The starting design is an 80-residue minibinder whose two helices lie along a helical face of its target, a DUF86 domain-containing protein from Gammaproteobacteria.

Target sequence: MSISISKASVFIEELLAVIEDVYWECTTMEMKNLCFNAVRLLQTELTELTKVSVQDHHYDYEIIAYQDNTVLETLNQLGHMLTDCVLRTQTKNTLHPLLKQAQQVFAQK

Starting design: MSEKEMEEKMDKLFREFMRLTKKMKKLFKEFKKEFEKSGDLNEEAFDRLFPKVEKVLKEFNKEADAIFDLLEFLEKEKKQ

The two are predicted to dock like this:
């Protein structure tokens, strides 16, 4: 199951927004660094995706910048570390579905 | 440098990086709208839009690299 380049762009933007919220709600340097690394990777991927969409937006999304699962590994680490972080209810309810969906969006085939 | 001071510097860098990502999002919206008005993916539209995308990406990467160099420096200070 794959999604379009257009849908992947929206998904990445939603992830960026919620992870920004996580950064300010967490209190440890370790968690803040993980959030910062996650948004860096996601923005890099989004930037490359924009270049591809100018050329041909009909193709199914495949991960471009980090083909060795680095994005998923970082998001999984972030999800694991959240058990030590008290998030606002809205942030948690937004984040959890997106992290679950990320397994499909960023999956290598 | 104290842990509090390191956190404040990281927060400043994060705030600046997220400001850059929001500027990029706005600019990508503008490129997307211009592309949609052109009607389809053709060689003429690509040739017009791609140089603009490349220029913005180069400027963004330069600023982001500077931010990440400073973040790496802060992480090295923490280990000492």
């Amino acid at each position: 199951m794959s999604i379009s380049i257009s849908k992947a762009s929206v998904f990445i933007e939603e992830l960026l927004a919620v992870i920004e919220d996580v950064y300010w709600e967490c209190t440890t340097m370790e968690m803040k660094n993980l959030c910062f690394n996650a948004v860096r990777l996601l923005q890099t991927e989004l930037t490359e995706l924009t270049k591809v969409s100018v050329q041909d937006h009909h193709y199914d999304y495949e991960i471009i910048a980090y083909q060795d699962n680095t994005v998923l590994e970082t998001l999984n680490q972030l999800g694991h570390m959240l058990t030590d972080c008290v998030l606002r209810t809205q942030t948690k309810n937004t984040l959890h579905p997106l992290l679950k969906q990320a397994q499909q969006v960023f999956a290598q085939k | 440098m104290s842990e509090k001071e390191m956190e404040e510097k990281m927060d400043k860098l994060f705030r600046e990086f997220m400001r850059l990502t929001k500027k990029m999002k706005k600019l990508f919206k503008e490129f997307k709208k211009e592309f949609e008005k052109s009607g389809d993916l053709n060689e003429e539209a690509f040739d017009r839009l791609f140089p603009k995308v490349e220029k913005v990406l180069k400027e963004f990467n330069k600023e982001a690299d500077a931010i990440f160099d400073l973040l790496e420096f802060l992480e090295k200070e923490k280990k000492q």

The binder's first helix makes most of the contacts. Its Met10, Phe14 and Phe17 cover an aromatic patch formed by the target's Tyr23, Trp24 and Phe36. Binder Glu7 and Asp11 form salt bridges with target Lys32, and binder Lys22 with target Glu20. The second helix runs alongside, from target Lys51 to Phe36.

Each round alters the best design so far, the template. All structures and outcomes here are computed predictions, untested by experiment.

The first round combines Asp11Met, Phe14Tyr and Leu41Tyr, and predicted affinity is far lower. Binder Asp11 held target Lys32 by charge and Tyr23 by hydrogen bonds, Phe14 sat on the aromatic patch, and the loop's Leu41 touched target Val54. The variant cannot be placed reliably, so blaming the lost charge or added hydroxyls is conjecture.

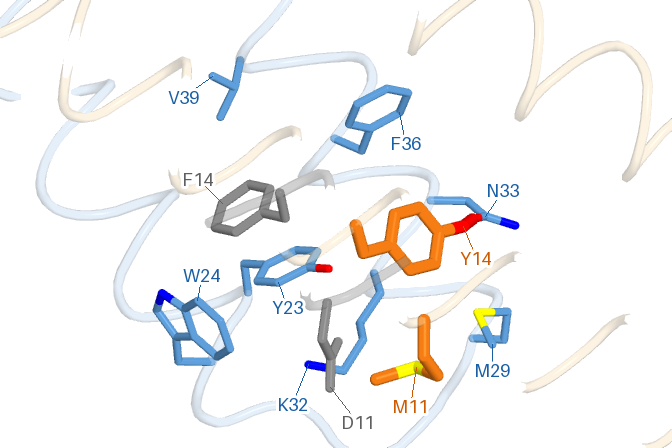
Phe14Tyr and Asp11Met near target Tyr23, Trp24, Lys32 and Phe36, with old side chains gray, new ones orange and target residues blue. Only one of the repeated predictions is pictured each time, with dashes for its possible hydrogen bonds; the text counts only contacts that most of the models share.

With Phe14Gln, Leu41Phe and Glu75Gln, the design underperforms badly in silico. Again no trustworthy pose emerges. Binder Glu75 only grazed target Asn33, so replacing the central Phe14 ring with a polar amide seems the likelier cost.

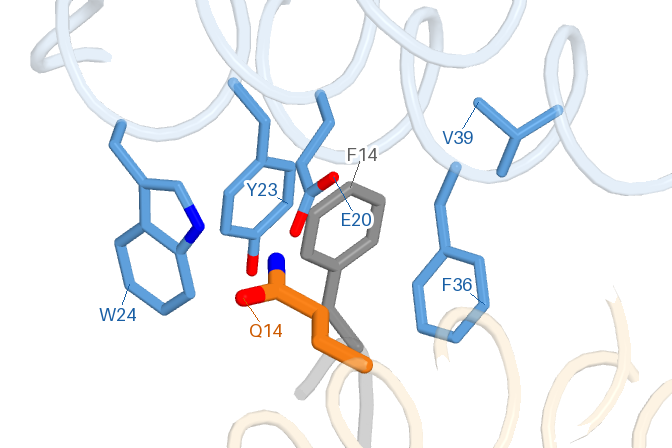
Phe14Gln laid onto the earlier pose, beside target Tyr23, Trp24 and Phe36.

Next come Thr21Val and Glu54Asp, and the modelled interaction gets stronger. Binder Val21 rests against target Gln43 as threonine did, but has no hydroxyl to bury. The shorter Asp54 keeps the salt bridge to target Lys51, despite the target's negative Glu48 nearby. Binder Phe31 now reaches target Val54, and Phe50 reaches target Thr47 and Thr50, suggesting a snugger fit. Both substitutions enter the template.

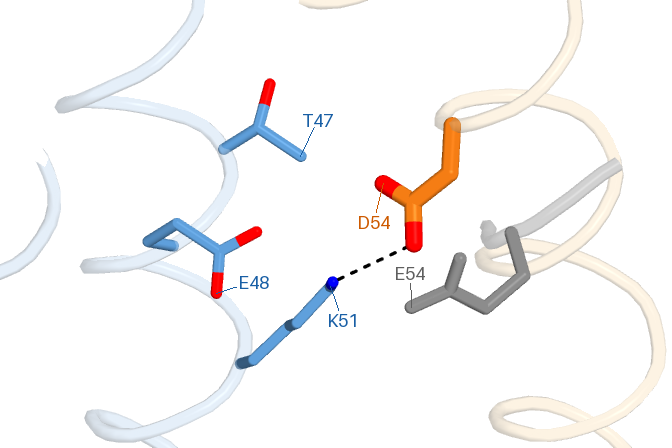
Glu54Asp near target Glu48 and Lys51, with the old binder laid onto the new pose.

Phe50Leu, Asn61Phe and Phe68Trp, all on the second helix, make the design far less likely to bind, by the model. Binder Leu50 loses steady contact, and Phe61 cannot reproduce asparagine's hydrogen bond to target Arg40. Where Phe68 nestled among target Asn33, Phe36, Asn37 and Arg40, tryptophan merely brushes Asn37, perhaps because it is too bulky.

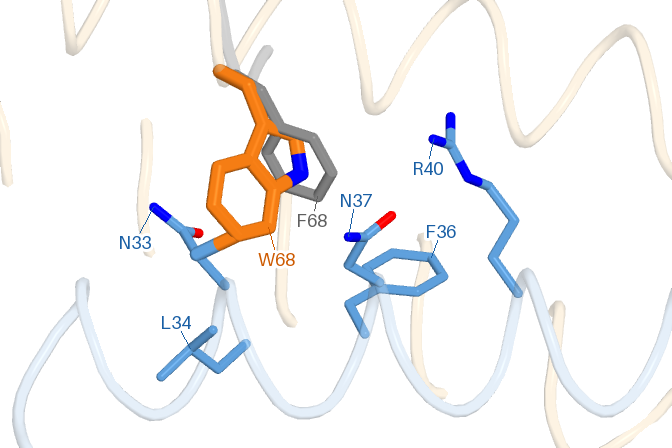
Phe68Trp with target Asn33, Phe36, Asn37 and Arg40.

Predicted affinity is lower with Arg15Ser and Asp54Leu. The binder's long Arg15 lay against target Trp24, which serine hardly reaches, and leucine cannot form the salt bridge to target Lys51. Either loss could matter.

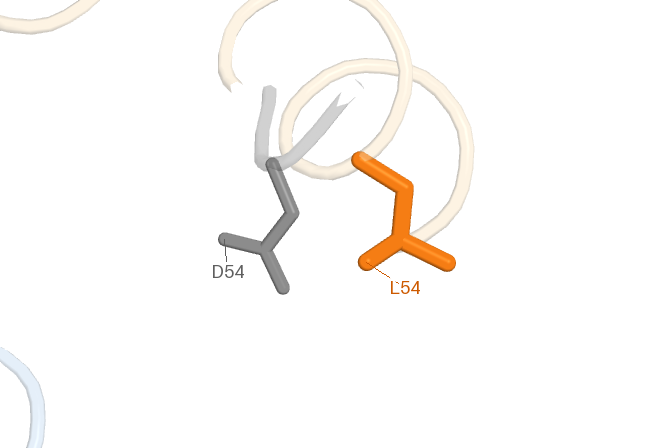
Asp54Leu with the old binder laid onto the new pose and no target residue close enough to draw.

The pairing of Phe14His and Phe50Leu underperforms by a wide margin in silico. The more polar His14 leaves target Trp24 and Phe36 and hydrogen-bonds to target Asn33, while Leu50 retains only target Lys51. The binder shifts, gaining other salt bridges but breaking the one from its Glu7 to target Lys32. This suggests that Phe14 helps anchor the pose.

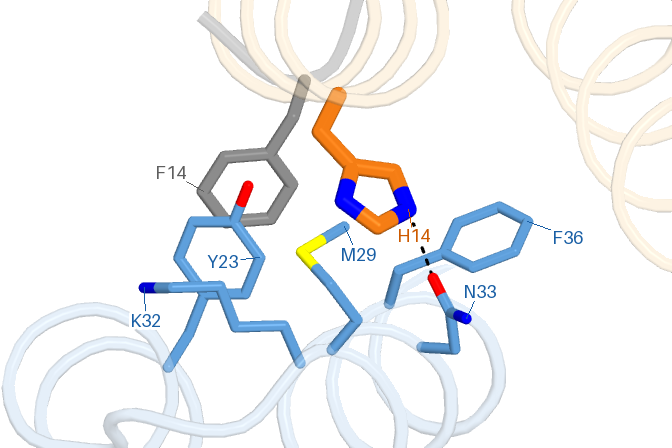
Phe14His near target Tyr23, Lys32 and Asn33, with the old binder laid onto the new pose.

After Glu7Leu and Val21Gly, the modelled interaction gets weaker. Binder Leu7 touches target Met29 and Lys32 but forfeits the salt bridge. Glycine nearly loses target Gln43, and its flexibility may also loosen the first helix.

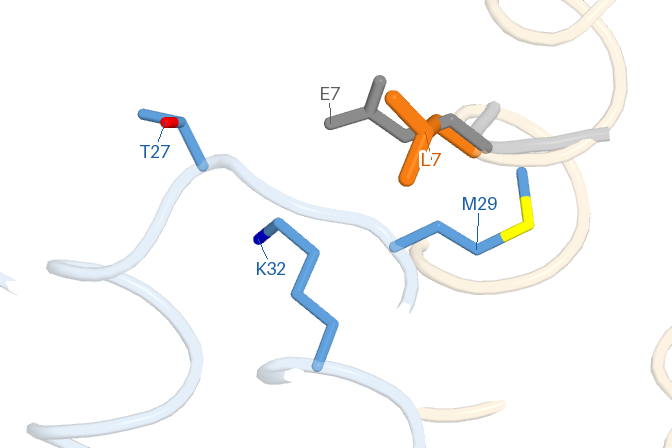
Glu7Leu beside target Thr27, Met29 and Lys32.

Phe28Val with Phe68Gln leaves predicted affinity about the same, and the template stands. The smaller Val28 keeps target Thr50 but loses Thr47, and Gln68 only skims target Phe36, Asn37 and Arg40. New contacts may compensate, with binder Phe60 meeting target Gln43 and binder Ile67 meeting target Phe36.

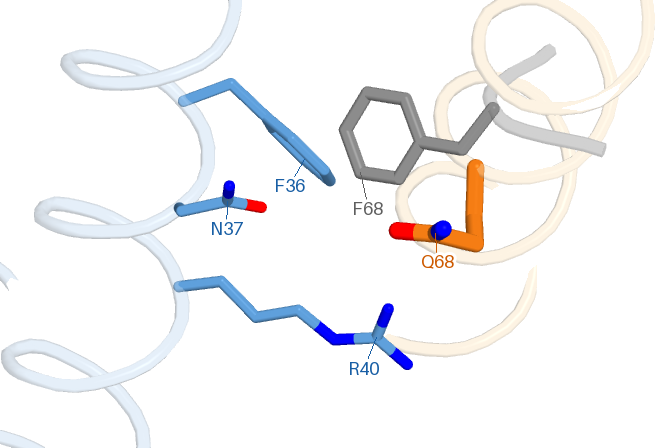
Phe68Gln near target Phe36, Asn37 and Arg40, with the old binder laid onto the new pose.

A round of Lys22Met and Leu57Phe gives a design that is less likely to bind, by the model. Neutral methionine gives up the salt bridge to target Glu20. The larger Phe57 moves from target Thr47 to Gln43, and binder Phe28 and Phe35 each lose a contact, so disturbed packing may contribute too.

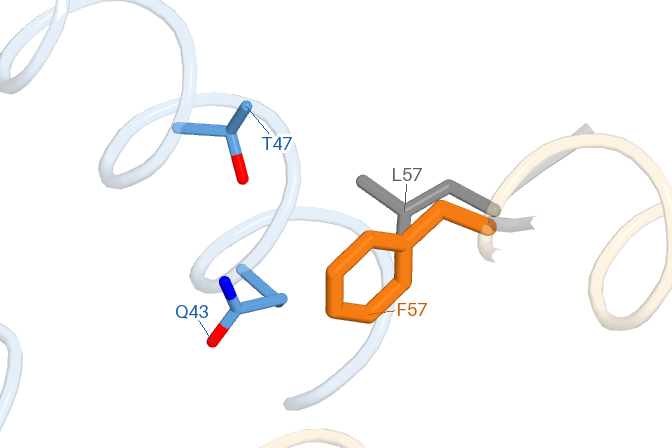
Leu57Phe with target Gln43 and Thr47.

Together, Lys22Arg, Phe68Gln and Leu74Ile outperform the template in silico. Arginine preserves the bridge to target Glu20, with a charged group well suited to gripping a carboxylate. Ile74 finds target Met29, where leucine had no lasting contact. Gln68 again touches lightly as binder Phe60 and Ile67 move in. Those shifts brought no net gain alongside Phe28Val, so Arg22 or Ile74 may matter here, though neither is isolated. All three substitutions are carried forward.

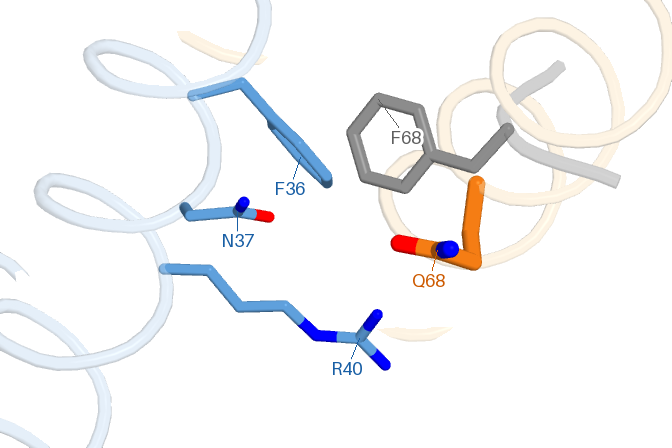
Phe68Gln beside target Phe36, Asn37 and Arg40, with the previous binder overlaid on the new pose.

With Met10Arg, Arg15Lys and Phe50Leu, the modelled interaction gets much weaker. Binder Met10 lay against target Tyr23 and Met29. Arginine hydrogen-bonds to that tyrosine but puts positive charge beside target Lys32, which loses its bridge to binder Glu7. Repulsion is a plausible cause, since Lys15 still contacts target Trp24 and Leu50 gains target Lys51.

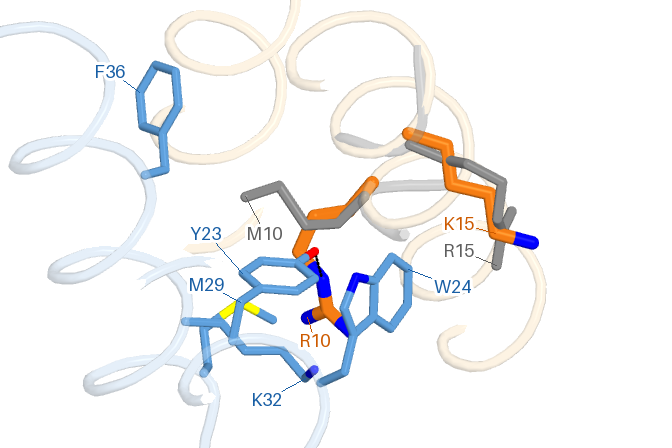
Met10Arg and Arg15Lys around target Tyr23, Trp24, Met29 and Lys32.

Phe17Tyr, Phe28Tyr and Ile67Leu send predicted affinity far lower. Tyr17 stays on target Phe36, Val39 and Arg40 and adds Gln43, but may pay for burying a hydroxyl. Tyr28 loses target Thr47. Binder Leu67 and Leu71 both come off target Phe36, which may leave that ring poorly covered.

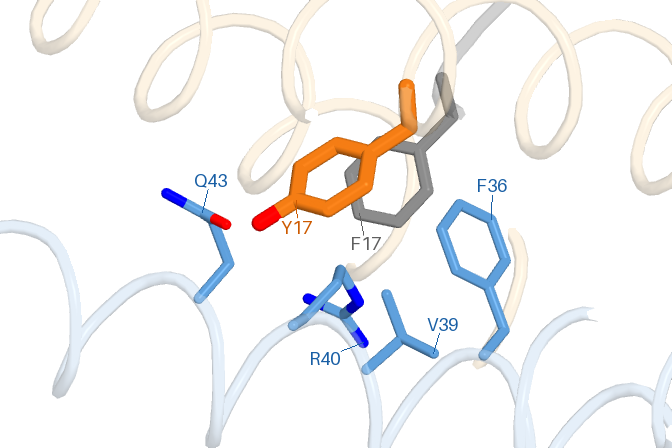
Phe17Tyr among target Phe36, Val39, Arg40 and Gln43.

Met24His and Phe28Val perform about level with the template in silico and are not kept. Where methionine simply leaned on target Gln43, histidine hydrogen-bonds to target Gln43 and Thr50 and touches Leu46. That may offset Val28's loss of target Thr47.

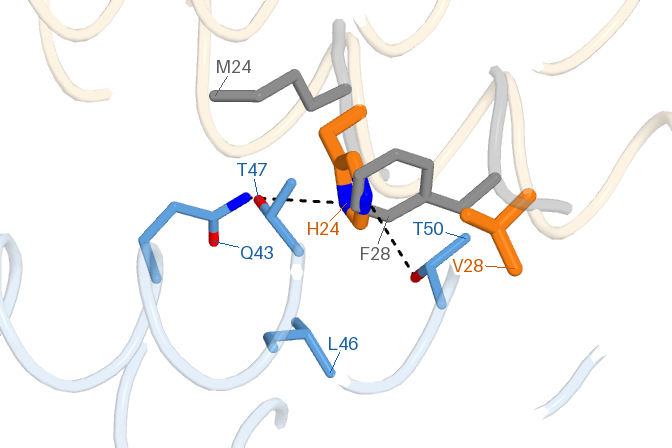
Met24His and Phe28Val with target Gln43, Leu46, Thr47 and Thr50.

Combining Arg15Lys, Met24His and Ile67Thr makes binding much less likely, by the model. Lys15 keeps target Trp24, while His24 touches target Thr47 and Thr50 without hydrogen bonds. Thr67 still meets target Phe36 but is more polar than isoleucine, and nearby binder Ala64 loses target Phe36 and Arg40.

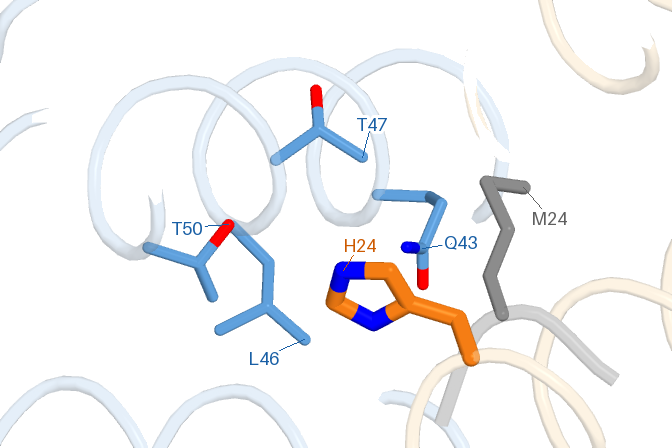
Met24His near target Gln43, Leu46, Thr47 and Thr50.

The modelled interaction is essentially unchanged by Glu7Val, Phe35Ile and Leu71Val, so the template stays. Val7 touches target Met29 and Lys32 without a salt bridge, Ile35 only grazes target Val54, and Val71 keeps target Asn33 but not Phe36. These contacts seem dispensable here, though binder Phe60's new contact with target Arg40 may compensate.

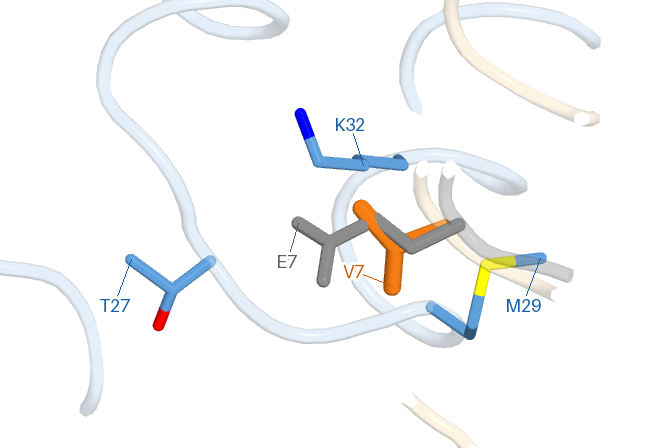
Glu7Val beside target Thr27, Met29 and Lys32.

Arg15Lys and Lys78Arg also leave predicted affinity about where it was, and neither is adopted. Lysine's long chain lies on target Trp24 much as arginine's did, and binder position 78 has no stable contact either way.

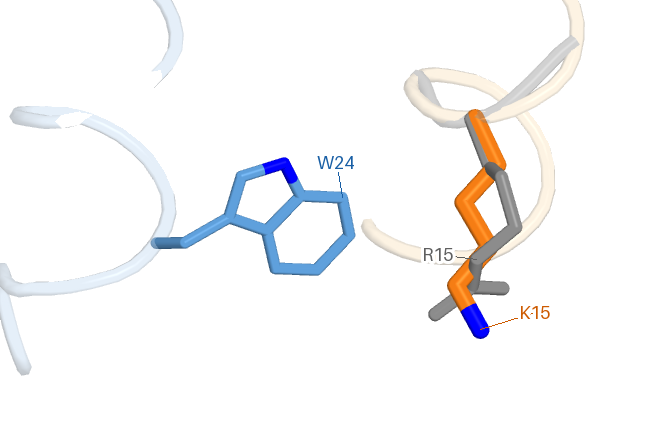
Arg15Lys against target Trp24.

Met24His and Ile67Thr, as a pair, underperform heavily in silico, so the earlier drop did not need Arg15Lys. His24 hydrogen-bonds to target Gln43 and Thr50 and Thr67 stays on target Phe36, yet binder Ala64 again loses target Phe36 and Arg40. Because His24 was tolerated alongside Val28, suspicion falls on the polar Thr67. However, His24 might instead crowd binder Phe28, which loses target Thr47 in both rounds.

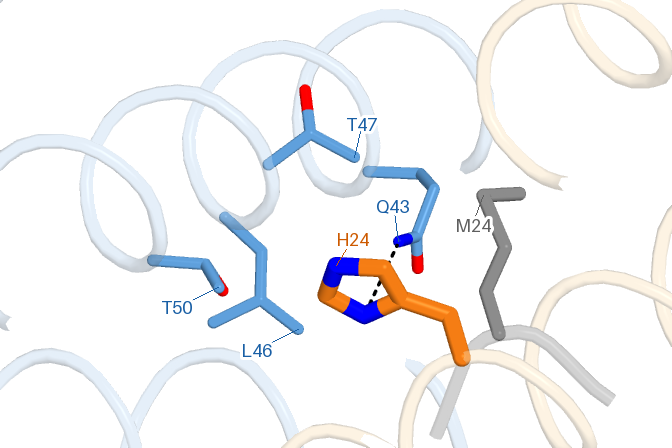
Met24His with target Gln43, Leu46, Thr47 and Thr50.

The best design overall carries Thr21Val, Lys22Arg, Glu54Asp, Phe68Gln and Leu74Ile. It far outperforms the start in silico, and its interface is confidently predicted.

Final design: MSEKEMEEKMDKLFREFMRLVRKMKKLFKEFKKEFEKSGDLNEEAFDRLFPKVDKVLKEFNKEADAIQDLLEFIEKEKKQ

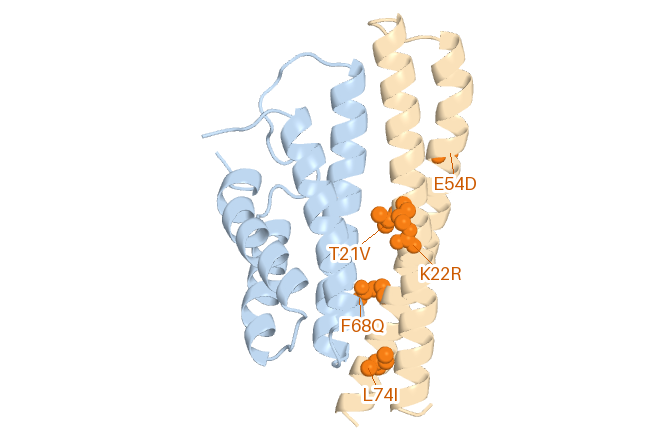
The final complex, with the target pale blue, the binder pale orange and side chains that differ from the start as orange spheres.

Against this target, the predictions favor hydrophobic cover for its Tyr23, Trp24 and Phe36, supplied by binder Met10, Phe14, Phe17 and Ile67, with a long arginine or lysine at position 15. Around that core they favor complementary charges: binder Asp11 at target Lys32, Arg22 at target Glu20, and Asp65 at target Arg40. Branched nonpolar side chains at binder positions 21 and 74 suit target Gln43 and Met29, while binder positions 7, 28, 35, 68 and 71 can accept certain smaller residues.

Because substitutions came in groups, individual verdicts remain inferences. Still, the predictions argue against polar groups at binder positions 14, 17 and 67, extra bulk at 57, 61 and 68, glycine at 21, and positive charge beside the target's Lys32.